Substitutions in a nanobody against a halobacterial winged helix protein

The target is a winged helix DNA-binding domain-containing protein from Halobacteria: MDLPPDLTLIHQPTRLQIMGLLYRNRDVSYTRIRDLLDLTDGNLASHAESLEDAGYIETRQAWTQSGFETRYRITQSGVSTFQTYLQELRQFLDEVESE

The starting binder is a nanobody, numbered sequentially like the target: QVQLVESGGALVQPGGSLRLSCAASGFTFSNYTMRWYRQAPGKEREWVAAIIPGSGTTTYEDSVKGRFTISRDDARNTVYLQMNSLKPEDTAVYYCAAKERYTGSMGPEELGYYHWGQGTQVTVSS

Predicted complex (target, then binder):
């Protein structure tokens, strides 16, 4: 599968998982993403930084009763690009499964 | 103490150009990704552009690609946004923001921390 550079960023296992989670849930805390995907702080931080650099997600800060919390949110650009990625993946699967 | 001060916001006609500046102090500028955001009345703040330290790689929100250019001058601790072919929908308060690149020693709270400027108003109107 030969993907455009934009989609190659998403086609990395960890970044795909992060994008998929945020695509479904829109806004998720750092800790929840780390725990659900069983990531280290360094792994999550580095991949999230790459996605944020591209504008597909953004980092927010929120106050809670237990203190300061970091959250990630998918952007409209992230939604659009992820939808395009899913379309490309669907086409690839259709090609592989055809006669 | 960290300071980000935007300037250059103005009233311009559609099709016009404007250059925003953001002067930074109180941190090691070369370790920070510099970003521009904007917020139109009644809307959430949205990301516009980013420029990575070192490589100088730039990224842009789709609606401004080809019209806006972000740049940085590390010697002057300043980031710029050159805005060309301005449209009424570009009307917003523009904010400069700085976020430290991940260093391996940062915890969850530090990873989410942005420094924000106070903003500068850009109005595109006939």
């Amino acid at each position: 599968m030969d993907l455009p550079p934009d989609l190659t960023l998403i086609h990395q296992p960890t970044r795909l998982q992060i994008m998929g989670l945020l695509y479904r849930n829109r806004d998720v805390s750092y800790t929840r993403i780390r725990d659900l995907l069983d990531l280290t702080d360094g792994n999550l931080a580095s991949h999230a930084e790459s996605l944020e650099d591209a504008g597909y997600i953004e980092t927010r800060q929120a106050w809670t009763q237990s203190g300061f919390e970091t959250r990630y949110r998918i952007t409209q650009s992230g939604v659009s690009t992820f939808q395009t990625y899913l379309q490309e993946l669907r086409q690839f699967l259709d090609e592989v499964e055809s006669e | 103490q960290v300071q980000l001060v935007e300037s250059g916001g103005a009233l311009v006609q559609p099709g016009g150009s404007l250059r925003l500046s953001c002067a930074a102090s109180g941190f090691t500028f070369s370790n920070y990704t510099m970003r521009w955001y904007r917020q139109a009345p009644g809307k959430e703040r949205e990301w516009v552009a980013a420029i990575i330290p070192g490589s100088g790689t730039t990224t842009y929100e789709d609606s401004v690609k080809g019209r806006f250019t972000i740049s940085r001058d590390d010697a002057r601790n300043t980031v710029y946004l050159q805005m060309n072919s301005l449209k009424p929908e570009d009307t917003a308060v523009y904010y400069c923001a700085a976020k430290e690149r991940y260093t391996g020693s940062m915890g969850p709270e530090e990873l989410g921390y942005y420094h924000w400027g106070q903003g500068t108003q850009v109005t595109v109107s006939s």

Every structure and outcome here reflects a computed view of the interface, and none comes from the laboratory.

Problem. Ser55, in the binder's CDR2, has no lasting contact with the target. Is Ser55Gly predicted to let the binder engage the target more strongly?

Solution. No, far less strongly, and no reliable bound structure emerges. Contacts do not explain this, though glycine may loosen the loop. The starting design remains the parent sequence, which changes only when a variant beats it.

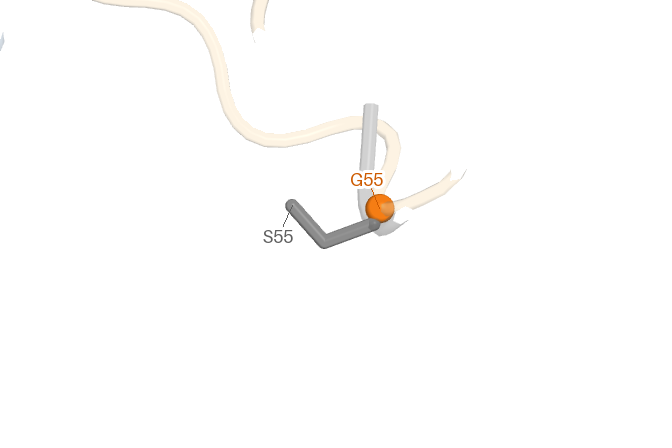
Ser55Gly laid onto the parent's pose, with the old side chain gray, the new orange, and no target residue (blue elsewhere) near enough to draw. Dashes in these pictures mark polar contacts in a single prediction; the description keeps to bonds found in a majority of the models.

Problem. In the binder's CDR3, Tyr102 rests against target Gly42 and Ala45, its backbone hydrogen-bonded to Glu49, while Leu111 lies on target Tyr30 and Ala45. What does Tyr102Trp+Leu111Tyr do to predicted affinity?

Solution. It reduces it. Trp102 adds contact with target Asp41, and Tyr111 hydrogen-bonds to target Ala45, Glu49 and Thr70, so the contacts alone would mislead us. Perhaps the larger rings fit this helical surface less comfortably.

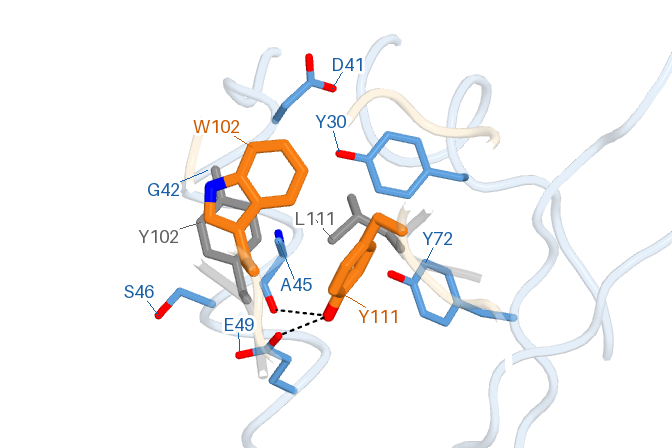
Tyr102Trp+Leu111Tyr beside target Tyr30, Asp41, Gly42, Ala45 and Glu49.

Problem. Binder Thr59, in CDR2, touches target Asp53 and Ala54 and hydrogen-bonds to the Asp53 backbone. Arg101, in CDR3, forms salt bridges with target Glu49 and Asp53. How would you characterise the effect of Thr59Tyr+Arg101Lys?

Solution. Unfavourable: predicted binding suffers. Tyr59 keeps the packing without the hydrogen bond, and Lys101 bridges only to target Glu49. Either loss could matter, even though binder Thr33 and Arg35 now engage target Asp53.

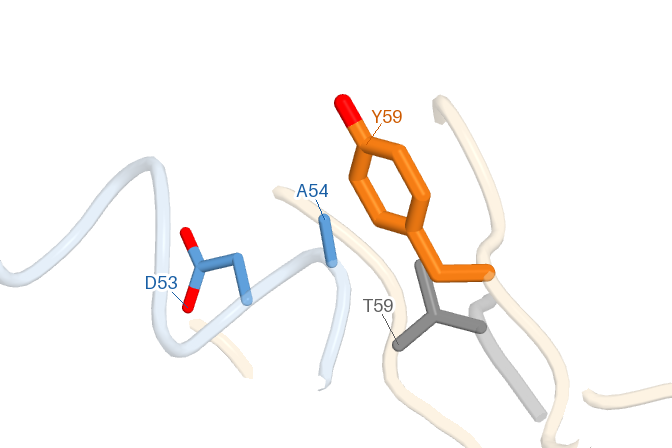
Thr59Tyr beside target Asp53 and Ala54.

Problem. In CDR3, Glu109 leans on target Phe68, while Tyr114 hydrogen-bonds to target Glu52 and touches target Thr59. Does Glu109Ile+Tyr114Asn leave predicted binding better or worse than in the parent sequence?

Solution. Neither; it looks about equal. Ile109 contacts target Gln61, Phe68 and Glu69, and Asn114 hydrogen-bonds to the backbone of target Thr59. These contacts may offset the bonds lost at target Glu52.

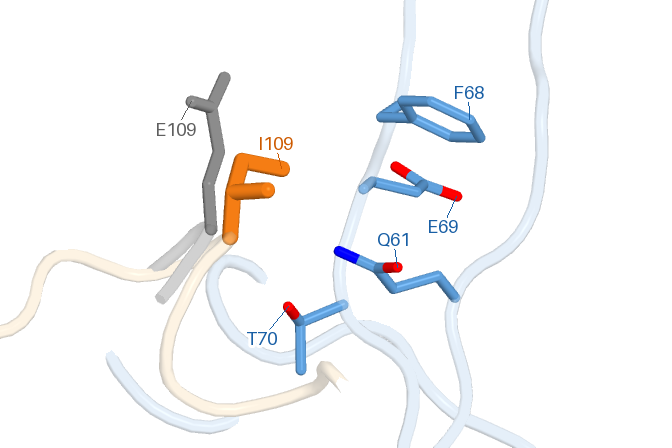
Glu109Ile with target Gln61, Phe68, Glu69 and Thr70.

Problem. Gly107, in CDR3, makes no persistent contact with the target. Does the Gly107Pro variant enhance predicted binding?

Solution. Yes, it does. Pro107 also stays clear of the target, but binder Gly112 gains a backbone-to-backbone hydrogen bond with target Gln61, while some packing on target Phe68 and Thr59 goes. Proline restricts the backbone and plausibly holds the loop in a shape that suits the target's strand. Gly107Pro joins the parent sequence.

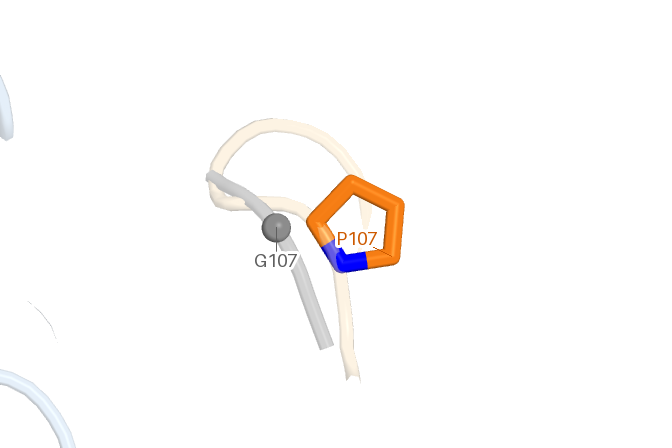
Gly107Pro, with no target residue near enough to draw.

Problem. In CDR3, Lys99 forms a salt bridge with target Glu52, and the Gly112 backbone bonds to target Gln61 and Thr70. Is the effect of Lys99Glu+Gly112Pro on predicted affinity positive, negative or null?

Solution. Strongly negative, with no dependable pose. Both substitutions are suspects: Glu99 would face a like charge, and proline lacks the amide hydrogen that a backbone donates when pairing with a strand.

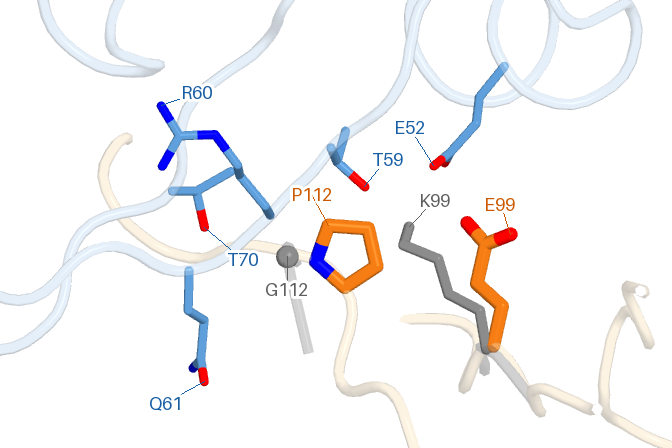
Lys99Glu+Gly112Pro laid onto the parent's pose, near target Glu52, Gln61 and Thr70.

Problem. Thr33, in CDR1, only grazes target Asp53, while binder Thr59 bonds to that residue's backbone and touches target Ala54. Is Thr33Gly+Thr59Asn expected to let the binder engage more strongly?

Solution. No, much less strongly. Asn59 preserves the threonine's contacts and Gly33 makes no steady ones, yet over in CDR3, Gly112 loses its bonds to target Gln61 and Thr70. The harm may be indirect, through altered loop support.

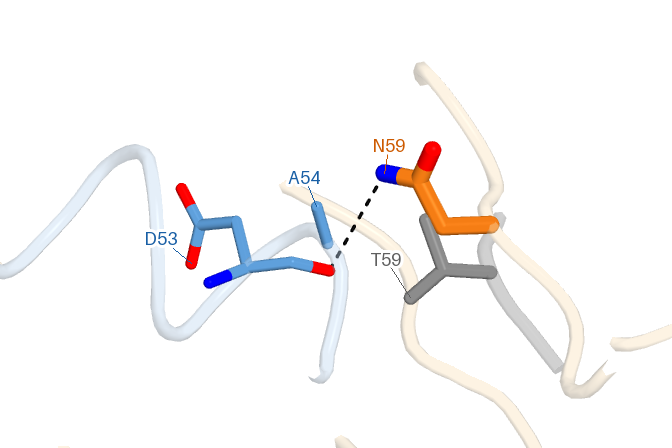
Thr59Asn against target Asp53 and Ala54.

Problem. In CDR3, Thr103 has no regular partner on the target, and Tyr113 lies against target Gln61. What does Thr103Tyr+Tyr113Ile do to computed affinity?

Solution. It raises it. Tyr103 still has no partner and Ile113 still meets target Gln61, but the binder's Leu111 backbone now bonds to target Thr59, and Glu109 regains target Phe68. The loop probably seats better, though we cannot say which substitution is responsible. Both enter the parent sequence.

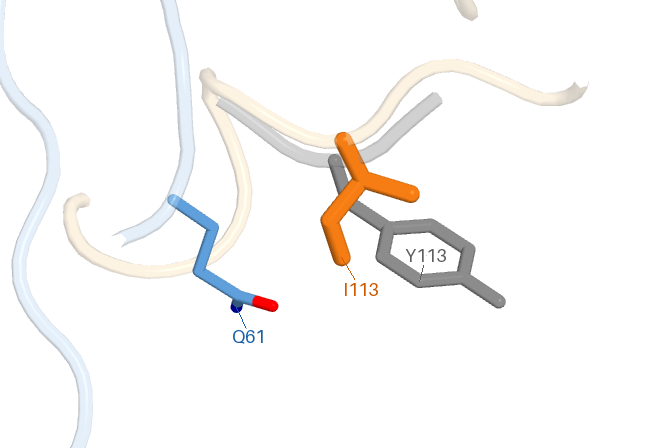
Tyr113Ile next to target Gln61.

Problem. Binder Tyr114 hydrogen-bonds to target Glu52. How would you characterise the effect of Tyr114Gln?

Solution. Very unfavourable: modelled binding suffers greatly. Gln114 finds no stable contact, and binder residues 109, 111 and 112 lose backbone bonds to target Thr70, Thr59 and Gln61 respectively. A polar anchor at 114 seems to steady this whole stretch.

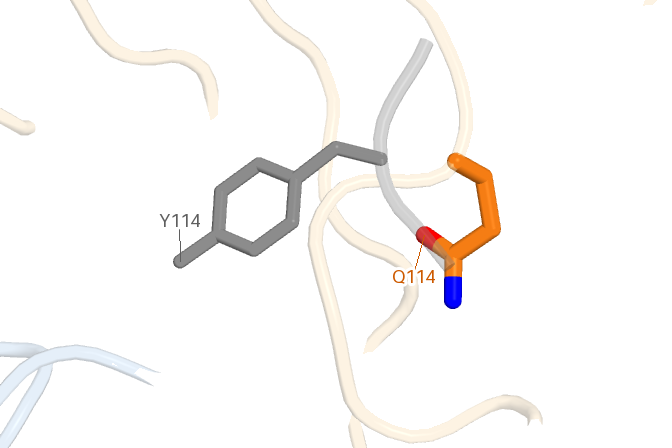
Tyr114Gln, with the old binder laid onto the new pose and no target residue within drawing range.

Problem. The backbones of binder Glu109 and Gly112 bond to target Gln61 and Thr70, and Glu109 also touches target Phe68. Does Glu109Trp+Gly112His leave predicted binding better or worse?

Solution. Far worse. His112 reaches target Tyr30, Thr70 and Tyr72, but Trp109 disengages and binder Pro108 loses its bond to target Thr70. A ring in place of glycine may displace the loop, although tryptophan's bulk could also contribute.

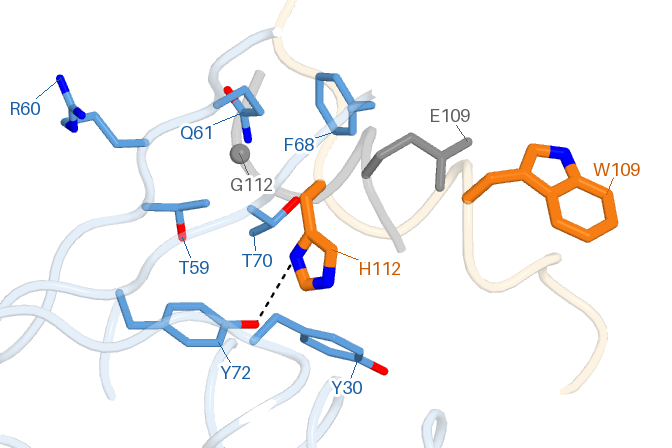
Glu109Trp+Gly112His among target Tyr30, Gln61, Phe68, Thr70 and Tyr72.

Problem. Binder Leu111 nestles against target Tyr30, Ala45 and Thr70, and Glu109 contacts target Gln61, Phe68 and Thr70. Is the effect of Glu109His+Leu111Asp on expected affinity positive, negative or null?

Solution. Sharply negative, and the binder can no longer be placed with confidence. Burying aspartate's charge on a largely nonpolar patch is a likely cost, though the histidine's share is unknown.

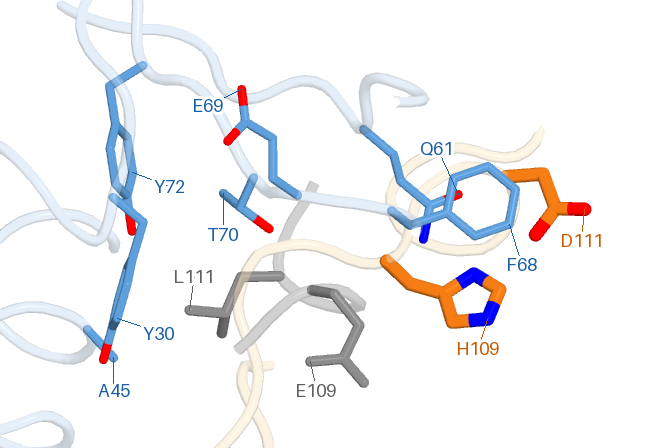
Glu109His+Leu111Asp laid onto the parent's pose, near target Tyr30, Ala45, Gln61, Phe68 and Thr70.

Problem. Consider again binder Tyr114 and its hydrogen bond to target Glu52. Does the Tyr114His variant enhance predicted binding?

Solution. No, it reduces it. His114 merely brushes target Glu52 and Thr59, and Leu111 loses its backbone bond to target Thr59. Binder Arg35 trades its hydrogen bond with target Glu52 for a salt bridge. Like glutamine, histidine apparently fails to anchor the loop.

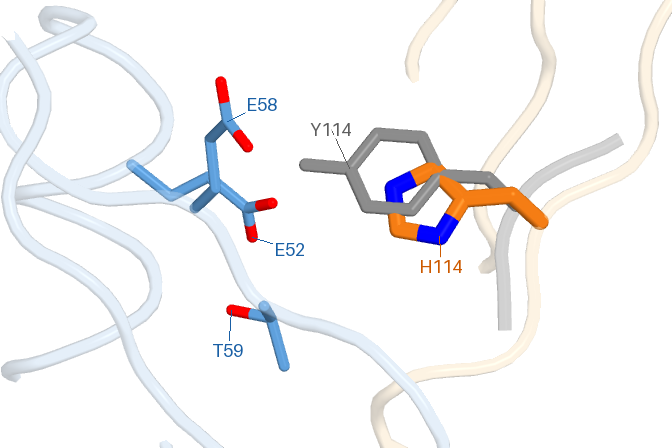
Tyr114His with target Glu52, Glu58 and Thr59.

Problem. Binder Glu109 touches target Phe68 and bonds through its backbone to target Gln61 and Thr70, which its CDR3 neighbour Glu110 only skims. Is Glu109Tyr+Glu110His predicted to let the binder engage more strongly?

Solution. No, about as strongly. Tyr109 keeps the backbone bonds but leaves target Phe68, and His110 skims target Thr70. This suggests that the backbone matters more than the side chain at 109.

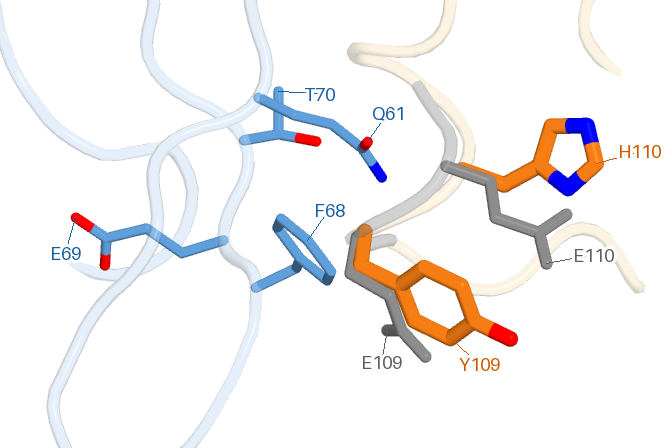
Glu109Tyr+Glu110His beside target Gln61, Phe68, Glu69 and Thr70.

Problem. Ile52, in CDR2, sits against target Asp53. What does Ile52Tyr do to modelled affinity?

Solution. It reduces it drastically, leaving no trustworthy pose to inspect. The space against the target helix probably accommodates a compact branched side chain but not a long aromatic one.

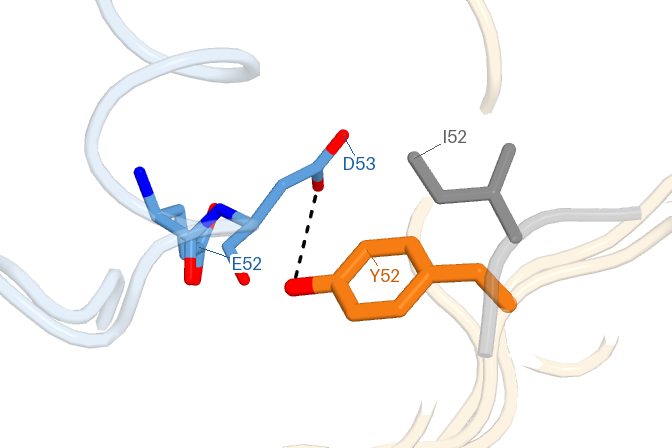
Ile52Tyr near target Glu52 and Asp53.

Problem. Binder Glu109 still contacts target Gln61, Phe68 and Thr70, and Tyr114 still bonds to target Glu52. How would you characterise the effect of Glu109Tyr+Tyr114Lys?

Solution. Favourable: predicted binding improves. Lys114 forms salt bridges with target Glu52 and Glu58 and hydrogen-bonds to target Thr59, while Tyr109 retains the backbone bonds. Binder Arg35 and framework Tyr37 also engage target Glu58, although Lys99 loses its bridge to target Glu52. A flexible cation suits this acidic patch, so lysine is a plausible cause, but it is not tested alone. Both substitutions pass into the parent sequence.

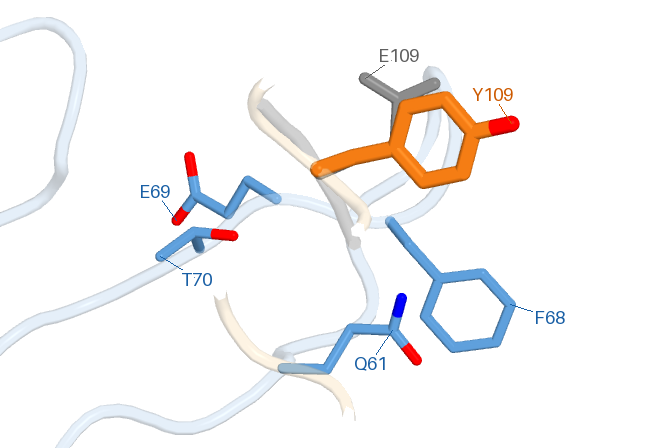
Glu109Tyr with target Gln61, Phe68, Glu69 and Thr70.

Problem. Binder Arg101 pairs with target Glu49 and Asp53, and Lys114 with target Glu52 and Glu58. Does Arg101Leu+Lys114Arg leave computed binding better or worse?

Solution. Much worse, with no convincing complex. Leucine cannot form salt bridges, and arginine at 114, though still positive, may not fit where lysine does. We cannot separate these effects.

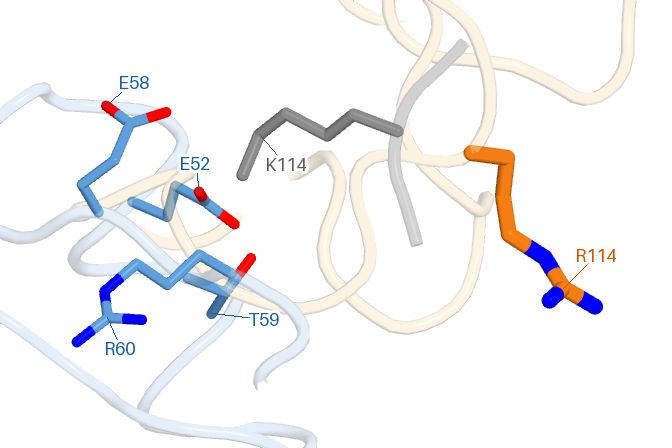
Lys114Arg laid onto the parent's pose, near target Glu52, Glu58, Thr59 and Arg60.

Problem. Arg35, in CDR1, bonds to the backbone of target Glu52 and pairs with target Glu58. Pro108, in CDR3, rests on target Tyr30, its backbone bonded to target Thr70. Is the effect of Arg35Tyr+Pro108Met on predicted affinity positive, negative or null?

Solution. Heavily negative, and the pose becomes uncertain. The variant removes a complementary charge and a constraint on the loop, either of which might account for the result.

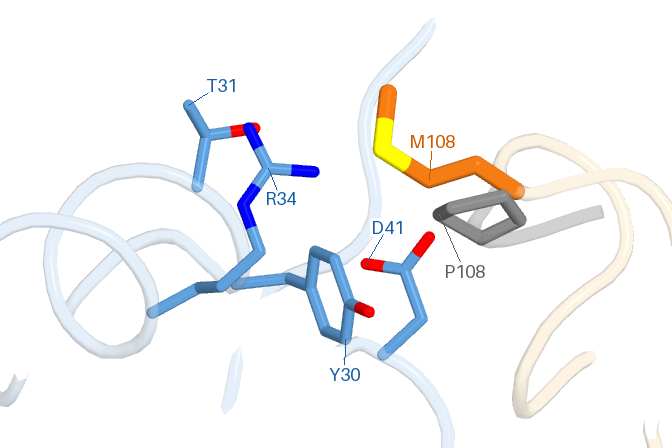
Pro108Met with target Tyr30, Thr31, Arg34 and Asp41.

Problem. Binder Arg35 contacts target Glu52 and Glu58, and binder Thr59 hydrogen-bonds to the backbone of target Asp53. Does the Arg35Tyr+Thr59Val variant enhance predicted binding?

Solution. No, it greatly reduces it, again without a reliable pose. Suspicion falls on the recurring Arg35Tyr, but valine also lacks threonine's hydrogen-bonding hydroxyl, so the cause stays open.

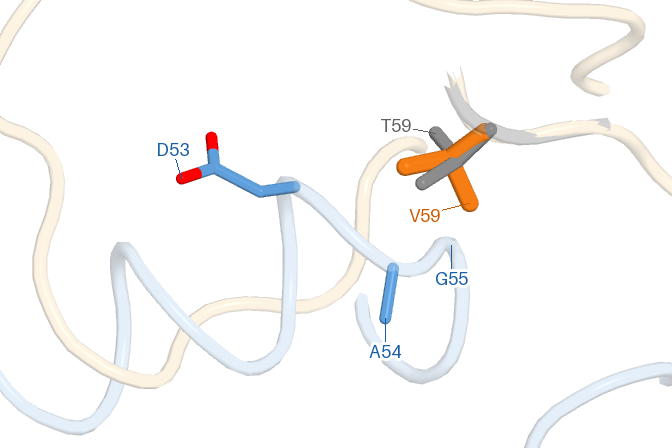
Thr59Val laid onto the parent's pose, beside target Asp53, Ala54 and Gly55.

Problem. Binder Lys99 lies against target Glu52, and Arg101 bridges target Glu49 and Asp53. Is Lys99Arg+Arg101Lys expected to let the binder engage more strongly?

Solution. No, less strongly. Arg99 pairs with target Glu49, Glu52 and Asp53, and Lys101 with Glu49 alone. Tyr109 loses its backbone bonds, and that of Leu111 shifts from target Thr59 to Gln61. Net charge is unchanged, so its placement seems to matter.

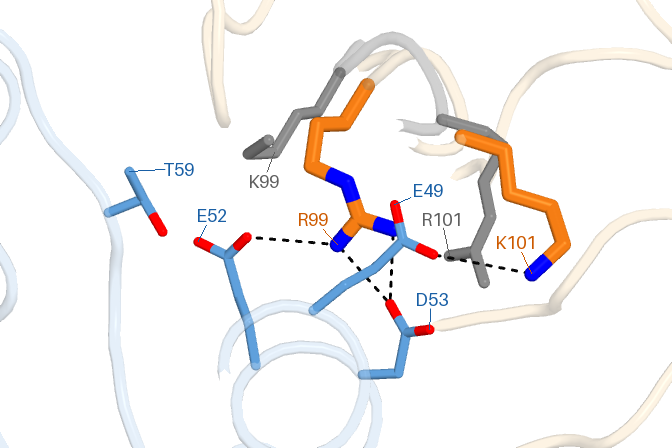
Lys99Arg+Arg101Lys facing target Glu49, Glu52, Asp53 and Thr59.

The best design carries Thr103Tyr+Gly107Pro+Glu109Tyr+Tyr113Ile+Tyr114Lys. It has a confidently modelled interface and is predicted to bind far better than the starting design.

Its sequence is: QVQLVESGGALVQPGGSLRLSCAASGFTFSNYTMRWYRQAPGKEREWVAAIIPGSGTTTYEDSVKGRFTISRDDARNTVYLQMNSLKPEDTAVYYCAAKERYYGSMPPYELGIKHWGQGTQVTVSS

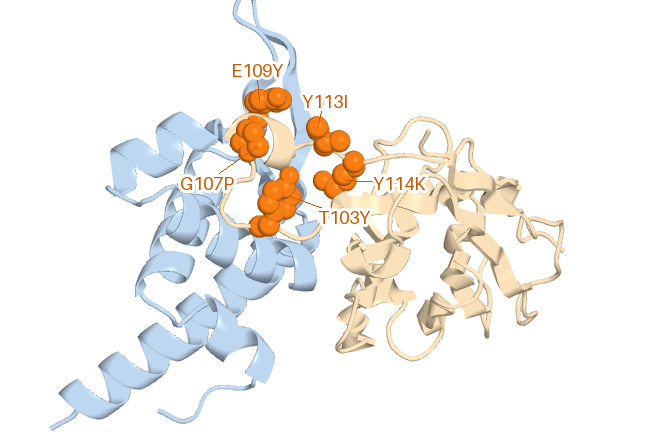
The final complex, with the target pale blue, the binder pale orange and the substituted side chains as orange spheres.

What, then, does this target want? The predictions favour well-placed positive charges facing its acidic Glu49, Glu52, Asp53 and Glu58, supplied by binder Arg35, Arg101 and Lys114. They also favour compact Ile52 and hydrogen-bonding Thr59 in CDR2 against target Asp53. In the binder's framework, Tyr37 bonds to target Glu58, Glu44 pairs with target Arg73, and Trp47 covers target Ala54 and Gly55.

Along the target's strands, they favour a CDR3 whose backbone, from 108 to 112, can hydrogen-bond to target Thr59, Gln61 and Thr70. That loop has proline at 107, glycine at 112, and nonpolar Pro108 and Leu111 against target Tyr30, while 109 accepts several side chains.

The binder substitutions to avoid are glycine at 55, tyrosine at 52, and glutamine or histidine at 114. Paired substitutions also warn, less specifically, against removing or rearranging the positive charges, enlarging Gly112, or putting charge or extra bulk at 111. Added side-chain contacts are a poor trade in these predictions when the loop's backbone bonds are lost.